# Tuning an antibody against RlbA

The target is the probable ribosome maturation protein RlbA from Bacillus subtilis.

Target sequence: MANPISIDTEMITLGQFLKLADVIQSGGMAKWFLSEHEVLVNDEPDNRRGRKLYVGDVVEIEGFGSFQVVN

Starting antibody Fv, numbered sequentially along each chain: VH: QVQLVQSGAEVKKPGSSVKVSCKASGYTFKNFHINWVRQAPGQGLEYLGIINNNGTPLNYNEKFKGRVTITADKSTSTAYMELSSLRSEDTAVYYCARFYLFVIRGEAQNDVWGQGTMVTVSS VL: DVVMTQSPLSLPVTLGQPASISCRSSQSHDQSDVFKFVYWFQQRPGQSPRRLIYQTSNRDSGVPDRFSGSGSGTDFTLKISRVEAEDVGVYYCMQIYDDSATFGQGTKLEIK

This is the structural model for those sequences.
């Protein structure tokens, strides 16, 4: 069910993830997007732009569904 | 029906504080966001800030950052805006509103506004 | 600080005629995100504001198609193709830039 999102690095921030997953078109939008939309990381609320995400993490974004970080 | 109902009008003295409430009904209350906007009599709209019920971060208008506090109570689906060190120029109608600046997947969600709360600051 | 300057501030219009309201951003940045985040609001006398246009050119549901938004760069426009009596009120643009949001001063539309 979760949409896989591949990363090239060991870690990606939630703000960077939003752009990589095509939820936003530029990094500058992340702060406003995260102010308006609920995000769950591994089923726990976490809207921090700097939240670190690793392979295996599941990100659920209001209005966009679920994503999983993969390599 | 989606509704935002605000607390009643207030008359305050300079130097005091005011806390306006905004209760949401008619949609899921655990995961909401609320914008705050004010309007002085005969003047334009002025953005104050936004609260998301997952806590911080919050976007405050820099003009008010030291004096405005925006909070929310998930259990009552209520947002609050508190303005401290009131001055006569803070006399205004204070609105809460839910509107998305980022429209989700091609479907527009219409904005919802509270009825406004008149705050009068007079010496 | 970003300032949004609306022009004109007062707009008397004959019923059935077109109206045009412009909004200019003072921001010195050429960031494309600013252009995508201009919004137009209408406030009829005695009412709370209502959004008409989101993200520069998209009408909210229930907004008549005589309203249209356009613009790019620092210059944005709201047009009403044929003004009706119900269009009386004050119109505000709003821009998002970085972590702030700024309304223009408002344009009061009146029927001549």
């Amino acid at each position: 069910m979760a949409n896989p999102i591949s990363i090239d690095t060991e870690m990606i921030t939630l703000g960077q993830f939003l752009k990589l997953a095509d939820v936003i078109q530029s990094g500058g939008m992340a702060k406003w997007f995260l102010s308006e939309h609920e995000v769950l990381v591994n089923d726990e609320p976490d809207n921090r732009r700097g939240r670190k995400l690793y392979v295996g993490d599941v990100v659920e974004i209001e209005g966009f569904g679920s994503f999983q970080v993969v390599n | 029906q989606v509704q935002l109902v605000q607390s009643g009008a207030e008359v305050k003295k300079p130097g005091s504080s005011v806390k306006v409430s905004c209760k949401a009904s008619g949609y899921t209350f655990k995961n909401f966001h609320i914008n705050w906007v004010r309007q002085a009599p005969g003047q334009g709209l002025e953005y104050l800030g936004i609260i998301n019920n997952n806590g911080t971060p919050l976007n405050y208008n820099e003009k008010f950052k030291g004096r405005v506090t925006i909070t929310a109570d998930k259990s009552t689906s209520t947002a609050y805006m508190e303005l401290s060190s009131l001055r006569s120029e803070d006399t205004a109608v204070y609105y809460c509103a839910r509107f998305y600046l980022f429209v989700i997947r091609g479907e527009a969600q219409n904005d919802v506004w509270g009825q406004g709360t008149m705050v009068t600051v007079s010496s | 600080d970003v300032v949004m300057t609306q022009s004109p501030l007062s707009l008397p219009v004959t019923l059935g005629q077109p109206a045009s309201i412009s909004c200019r951003s003072s921001q010195s940045h050429d960031q494309s995100d600013v252009f995508k985040f201009v919004y137009w609001f209408q406030q009829r006398p005695g009412q709370s504001p209502r959004r008409l246009i989101y993200q520069t050119s998209n009408r909210d549901s229930g907004v008549p198609d005589r309203f249209s938004g356009s613009g790019s760069g620092t210059d944005f426009t709201l047009k009403i193709s044929r003004v009706e009596a119900e269009d009386v009120g004050v119109y505000y643009c709003m821009q998002i830039y970085d972590d702030s949001a700024t309304f223009g001063q408002g344009t009061k539309l009146e029927i001549k």

All structures and binding effects described here are computed predictions, not measurements.

## 1. Heavy-chain N31K

Problem: Heavy-chain Asn31 rests against the target's Glu38. What does N31K do by bringing a positive charge near this acid?

Solution: Computed binding is essentially unchanged, and the starting design remains the incumbent. The lysine only grazes target Glu62 and forms no salt bridge, which may be why its charge adds nothing.

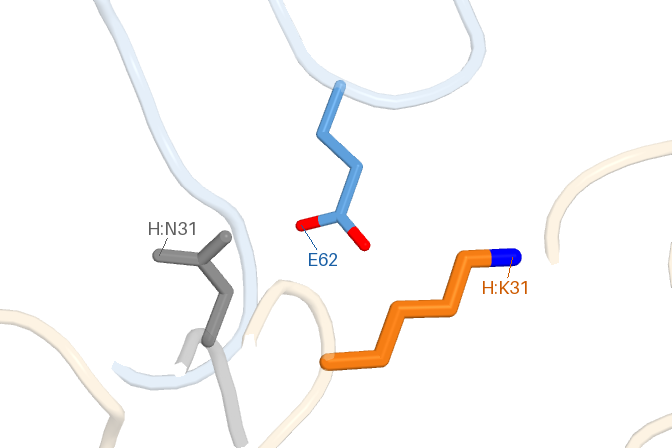
Heavy-chain N31K near target Glu62, with the old side chain gray, the new one orange and the target blue. Each close-up shows one of several predicted models, with close polar atoms joined by dashes; the discussion ignores those that don't recur across predictions.

## 2. Heavy-chain N54G/Y100H/R105L

Problem: Heavy-chain Asn54 hydrogen-bonds to target Asn47, Tyr100 to target Glu62, and Arg105 to the backbone of target Phe64. How does N54G/Y100H/R105L fare?

Solution: The variant is expected to hurt. It has no reliably predicted binding position, so its contacts cannot be read, and no single mutation can be blamed.

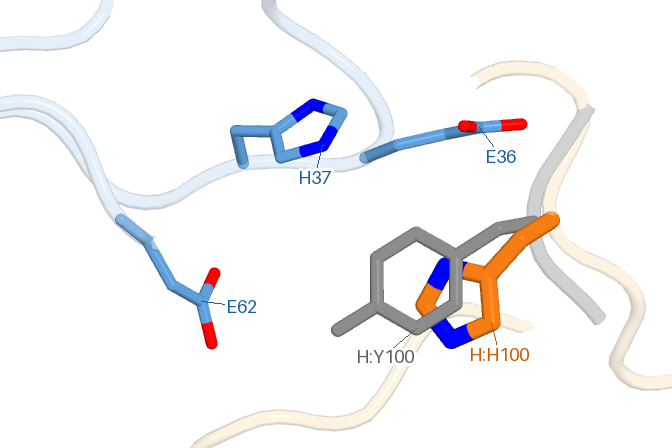
Heavy-chain Y100H with target Glu36, His37 and Glu62.

## 3. Light-chain D99M

Problem: Light-chain Asp99 forms a salt bridge with target Lys31. What happens when D99M removes the charge?

Solution: Computed binding goes down slightly. Methionine still lies against Lys31 but cannot pair with its charge, suggesting that the salt bridge makes a modest contribution.

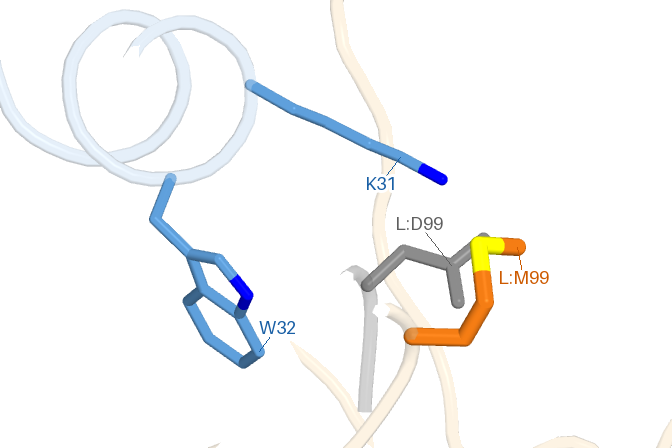
Light-chain D99M with target Lys31 and Trp32.

## 4. Heavy-chain F102S

Problem: Heavy-chain Phe102, in CDR-H3, sits against Met29, Trp32 and Phe33 of the target helix, while its backbone hydrogen-bonds to target Glu36. What does F102S do?

Solution: The modelled interface deteriorates sharply, and no dependable pose emerges. Small, polar serine probably offers too little nonpolar surface to cover this hydrophobic patch.

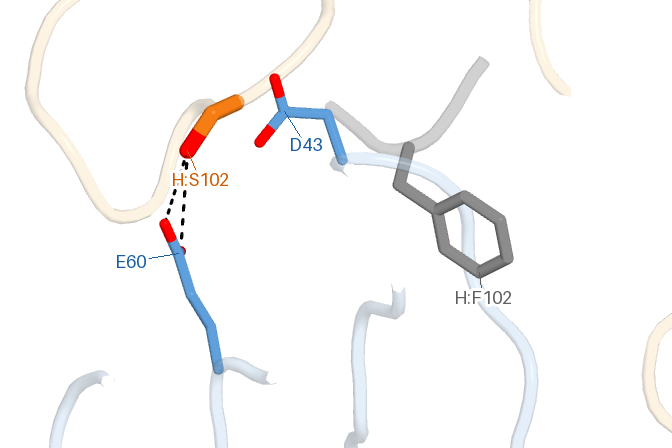
Heavy-chain F102S with target Asp43 and Glu60, the old binder overlaid on the new pose.

## 5. Heavy-chain N52M/N59S/F102T/R105M

Problem: Heavy-chain Asn52 hydrogen-bonds to the target backbone at Leu34 and Ser35, as Arg105 does at Phe64. Heavy-chain Asn59 and Phe102 both touch target Trp32. What comes of N52M/N59S/F102T/R105M?

Solution: The predicted effect is neutral, and the incumbent stays. In a shifted pose, heavy-chain Thr102 keeps the hydrophobic contacts and adds a hydrogen bond to target Glu36. Threonine's methyl group may supply what serine lacks, though the other mutations could be compensating.

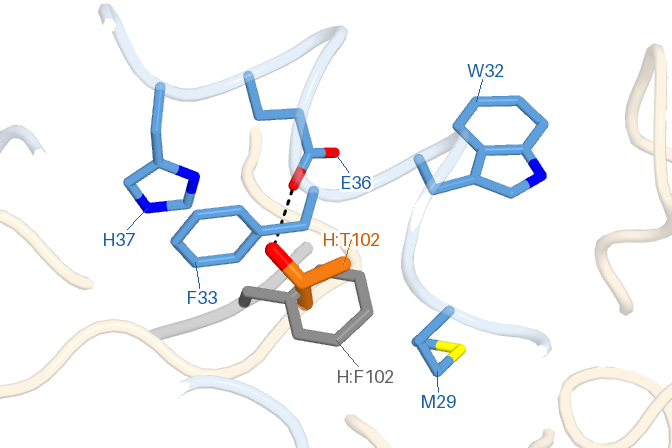
Heavy-chain F102T with target Met29, Trp32, Phe33 and Glu36.

## 6. Light-chain D99W

Problem: Light-chain Asp99 pairs with target Lys31 from CDR-L3. How does the site respond to D99W?

Solution: The predicted effect is strongly negative, and the antibody cannot be placed with confidence. Since methionine also removes the charge at little cost, tryptophan's rigid bulk is the likelier culprit.

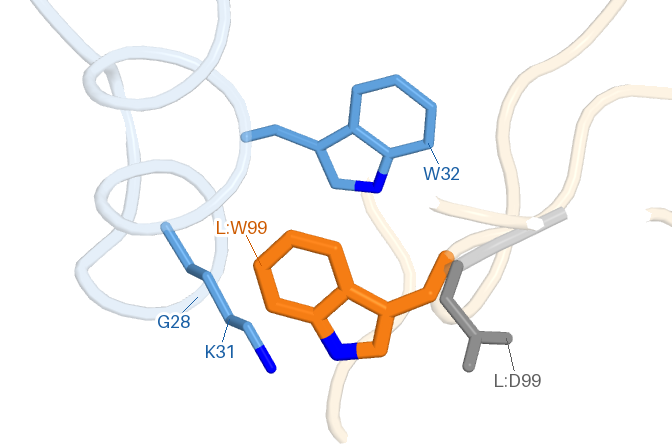
Light-chain D99W with target Gly28, Lys31 and Trp32, the old binder overlaid on the new pose.

## 7. Heavy-chain N54Y/P57L/R105V

Problem: Heavy-chain Asn54 contacts target Asn47, Pro57 has no stable partner, and Arg105 contacts target Phe64. What is the effect of N54Y/P57L/R105V?

Solution: The modelled interface improves, making this variant the incumbent. Tyr54 spreads over target Glu38, Pro45 and Asn47, hydrogen-bonding to Glu38. Leu57 reaches target Lys31 and Trp32, while Val105 makes no lasting contact. Broader CDR-H2 packing plausibly explains the gain, although the mutations are not tested separately.

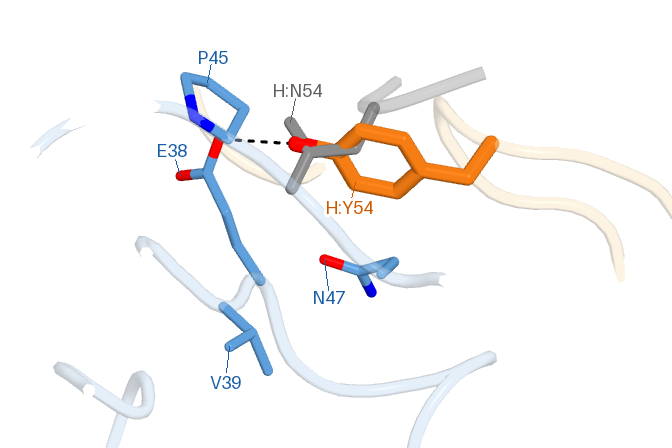
Heavy-chain N54Y with target Glu38, Pro45 and Asn47.

## 8. Heavy-chain Y54R/Y100R/V105P, light-chain D98E

Problem: Heavy-chain Tyr54 and Tyr100 hydrogen-bond to target Glu38 and Glu62 respectively, and Val105 is unengaged. The backbone of light-chain Asp98 bonds to target Trp32. What does heavy-chain Y54R/Y100R/V105P with light-chain D98E do?

Solution: Computed binding holds level, so the variant is not kept. The pose shifts, with Arg100 forming a salt bridge to target Glu62, Pro105 meeting target Phe64, and Glu98 meeting target Gly28. Arg54 loses the tyrosine's packing, so gains and losses may cancel.

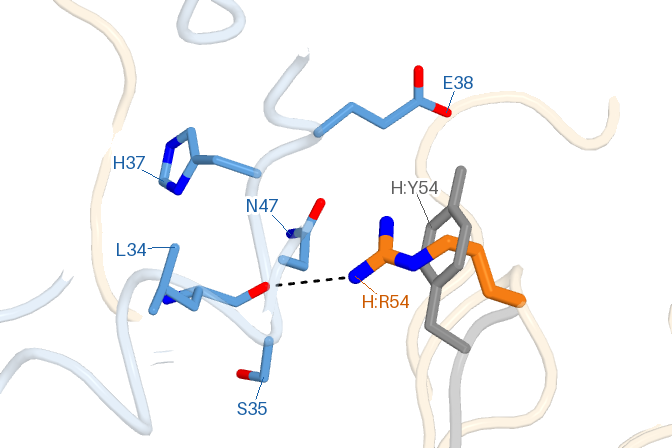
Heavy-chain Y54R with target Leu34, Glu38 and Asn47, the old binder overlaid on the new pose.

## 9. Light-chain F35Q

Problem: Light-chain Phe35, in CDR-L1, leans on target Gln25. What if F35Q swaps its ring for an amide?

Solution: No real change is predicted, and the incumbent stands. Glutamine touches target Met29 instead, which suggests that this position does not depend on an aromatic ring.

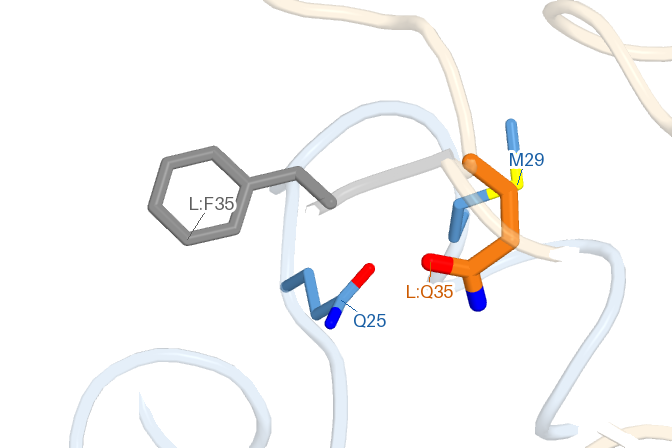
Light-chain F35Q with target Gln25 and Met29, the old binder overlaid on the new pose.

## 10. Heavy-chain Y54N/Y100H, light-chain A101S

Problem: Heavy-chain Tyr54 covers target Glu38, Pro45 and Asn47, and Tyr100 covers target Glu36, His37 and Glu62. Light-chain Ala101 touches target Trp32. How does heavy-chain Y54N/Y100H with light-chain A101S fare?

Solution: Computed binding goes down steeply, leaving no trustworthy pose. Variant 2 also contains Y100H and also lacks a clear pose. That casts suspicion on the histidine, but neither variant isolates it.

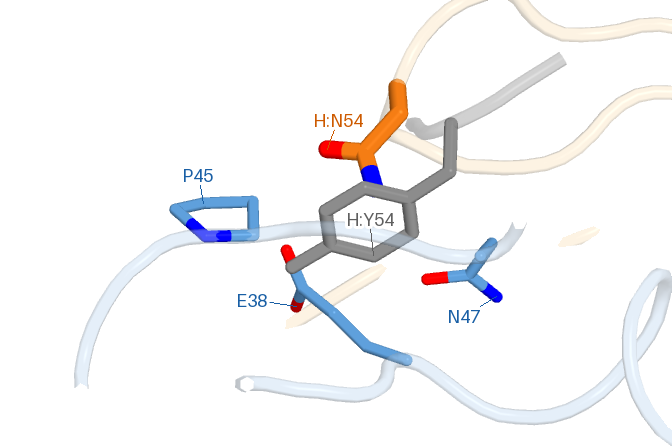
Heavy-chain Y54N with target Glu38, Pro45 and Asn47, the old binder overlaid on the new pose.

## 11. Heavy-chain N52S/I104R/V105P, light-chain D98E

Problem: Heavy-chain Asn52 bonds to the target backbone at Leu34 and Ser35, Ile104 touches target Phe64, and Val105 lacks a partner. Light-chain Asp98 bonds through its backbone to target Trp32. What follows from heavy-chain N52S/I104R/V105P with light-chain D98E?

Solution: The modelled interface improves greatly, and this variant becomes the incumbent. Arg104 lies along target His37, Glu62, Gly63 and Phe64, forming a salt bridge with Glu62. Pro105 meets target Phe64, and Ser52 keeps the bond to target Ser35. Light-chain Glu98 adds a backbone hydrogen bond with target Gly28 and a salt bridge with target Arg49.

V105P and D98E also occur in the neutral variant 8, hinting that Arg104 or Ser52 matters, though that variant's other mutations could mask a benefit.

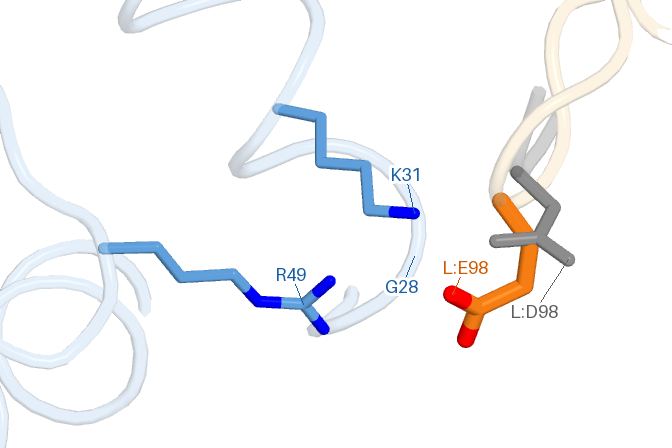
Light-chain D98E with target Gly28, Lys31 and Arg49.

## 12. Heavy-chain L57M

Problem: Heavy-chain Leu57 nestles against target Lys31 and Trp32. Does the conservative mutation L57M make a difference?

Solution: It is expected to hurt. Methionine touches the same residues, so the local contacts do not explain the result. Elsewhere, heavy-chain Arg104 loses its salt bridge to target Glu62, perhaps because the antibody sits a little differently.

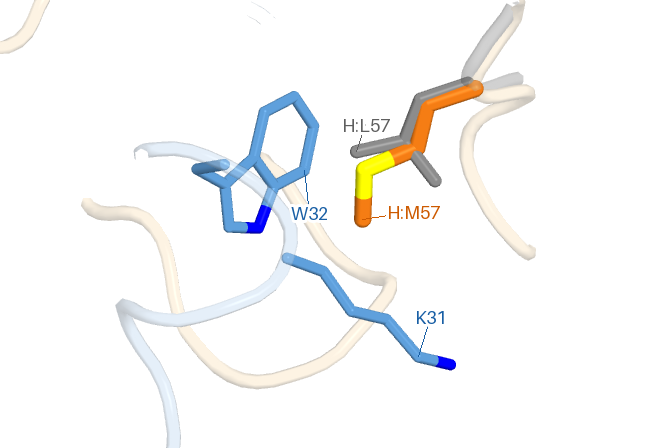
Heavy-chain L57M with target Lys31 and Trp32.

## 13. Light-chain A101S

Problem: Light-chain Ala101 sits against target Trp32. What does A101S do on its own?

Solution: The predicted effect is negative. Serine keeps the contact, but its hydroxyl is probably costly to bury beside the ring without a hydrogen-bond partner. This mutation may therefore also contribute to the decline in variant 10.

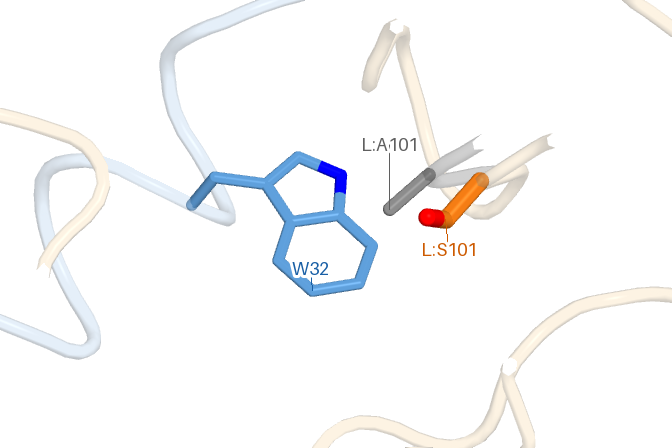
Light-chain A101S with target Trp32.

## 14. Heavy-chain K30Y/Y54S, light-chain E98Q

Problem: Heavy-chain Lys30 has no regular partner, while Tyr54 now touches target Glu36, His37, Glu38, Asn47 and Glu62. Light-chain Glu98 engages target Gly28, Trp32 and Arg49. What results from heavy-chain K30Y/Y54S with light-chain E98Q?

Solution: The modelled interface deteriorates severely. Tyr30 reaches target Glu62, but Ser54 falls out of contact and Gln98 retains only its backbone bond to target Trp32. Heavy-chain Leu57 also leaves the helix. These losses across both chains probably outweigh the new contacts.

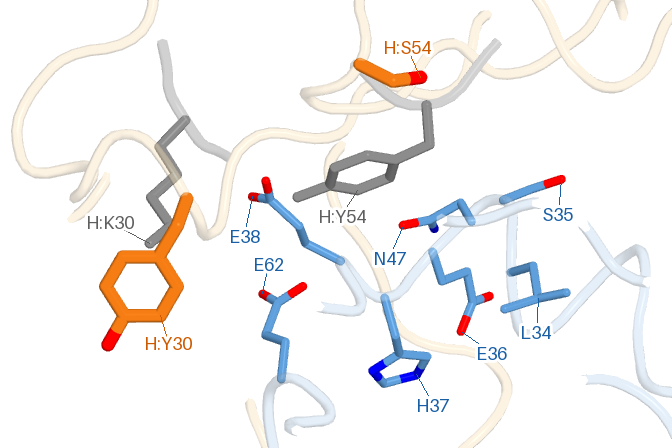
Heavy-chain K30Y/Y54S with target residues including Glu36, His37, Glu38, Asn47 and Glu62.

## 15. Heavy-chain H33L

Problem: Heavy-chain His33, in CDR-H1, contacts target Glu36 in the starting design but has no consistent partner in the incumbent. What does H33L do?

Solution: Computed binding goes up, and the variant takes over as incumbent. Leu33 presses against target Glu36, and heavy-chain Ile50 gains contact with target Trp32. Leucine likely fits the glutamate's nonpolar stem better than histidine does, since even charged residues offer carbon surface for packing.

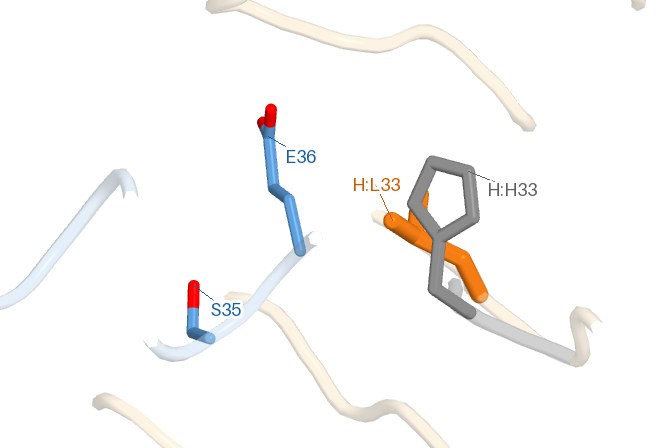
Heavy-chain H33L with target Ser35 and Glu36.

## 16. Heavy-chain Y54G/R104I/N110F, light-chain V38L

Problem: Heavy-chain Tyr54 covers target Ser35 through Glu38 and Asn47, and Arg104 pairs with target Glu62. Heavy-chain Asn110 and light-chain Val38 make no sustained target contact. How does heavy-chain Y54G/R104I/N110F with light-chain V38L perform?

Solution: The combination is expected to hurt. Gly54 loses contact, Ile104 touches target His37 and Gly63 without a salt bridge, and Phe110 and Leu38 stay unengaged. Losing the ring and the charge together is the likely cause.

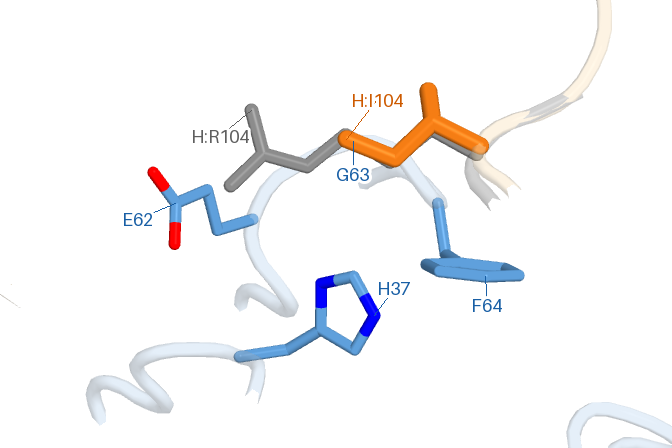
Heavy-chain R104I with target His37, Glu62, Gly63 and Phe64.

## 17. Heavy-chain Y54N/L57I/V103P

Problem: Heavy-chain Tyr54 covers the end of the target helix, Leu57 meets target Lys31 and Trp32, and Val103 just brushes target Phe64. What does Y54N/L57I/V103P do?

Solution: Computed binding stays about level, and the incumbent is retained. Asn54 and Ile57 disengage, while Pro103 still only skims the target. The pose shifts and heavy-chain Lys30 gains a salt bridge to target Glu38, which may offset the lost packing.

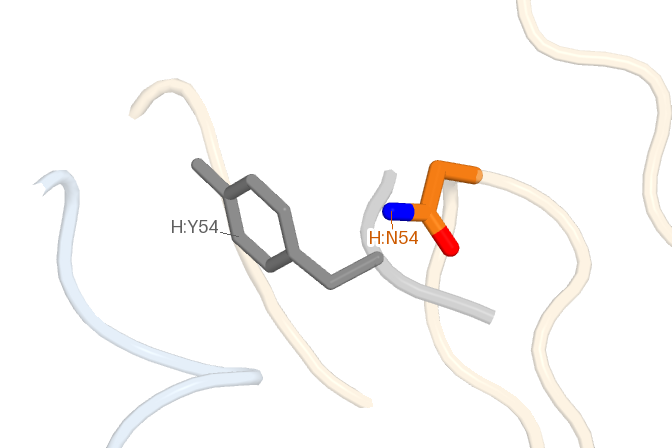
Heavy-chain Y54N, the old binder overlaid on the new pose, with no target residue close enough to draw.

## What RlbA wants from a binder

The best design is variant 15, which carries heavy-chain H33L/N52S/N54Y/P57L/I104R/R105P and light-chain D98E. Its predicted binding is far better than that of the starting design, and its interface is modelled with confidence.

Final sequence: VH: QVQLVQSGAEVKKPGSSVKVSCKASGYTFKNFLINWVRQAPGQGLEYLGIISNYGTLLNYNEKFKGRVTITADKSTSTAYMELSSLRSEDTAVYYCARFYLFVRPGEAQNDVWGQGTMVTVSS VL: DVVMTQSPLSLPVTLGQPASISCRSSQSHDQSDVFKFVYWFQQRPGQSPRRLIYQTSNRDSGVPDRFSGSGSGTDFTLKISRVEAEDVGVYYCMQIYEDSATFGQGTKLEIK

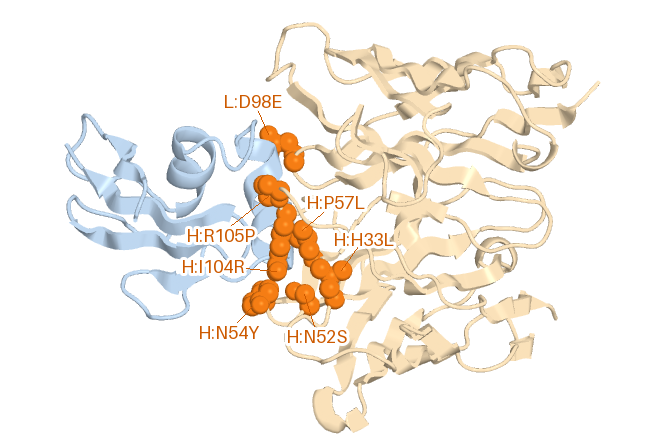
The final complex, with the target pale blue, the antibody pale orange and side chains that differ from the start as orange spheres.

The predictions favor nonpolar cover for the target helix around Met29, Trp32 and Phe33. Heavy-chain Phe102 spans this patch, and heavy-chain Tyr47, Ile50, Leu57 and Leu101 join light-chain Ile96 and Ala101 around the tryptophan. Near the helix's end, they favor leucine at heavy-chain 33 against target Glu36. A broad tyrosine at heavy-chain 54 suits this pose, although a shifted pose manages without it.

Around that core, the favored designs match charges, with heavy-chain Arg104 facing target Glu62 and light-chain Asp99 facing target Lys31. Heavy-chain Ser52 and light-chain Glu98 hydrogen-bond to the target backbone, and heavy-chain Pro105 rests on target Phe64, though these arrive together with Arg104 and share the credit.

The predictions argue against serine at heavy-chain 102 or light-chain 101, tryptophan at light-chain 99, and methionine at heavy-chain 57. With less certainty, they also disfavor histidine at heavy-chain 100, and shrinking heavy-chain Tyr54 while removing the charge at heavy-chain 104 or light-chain 98.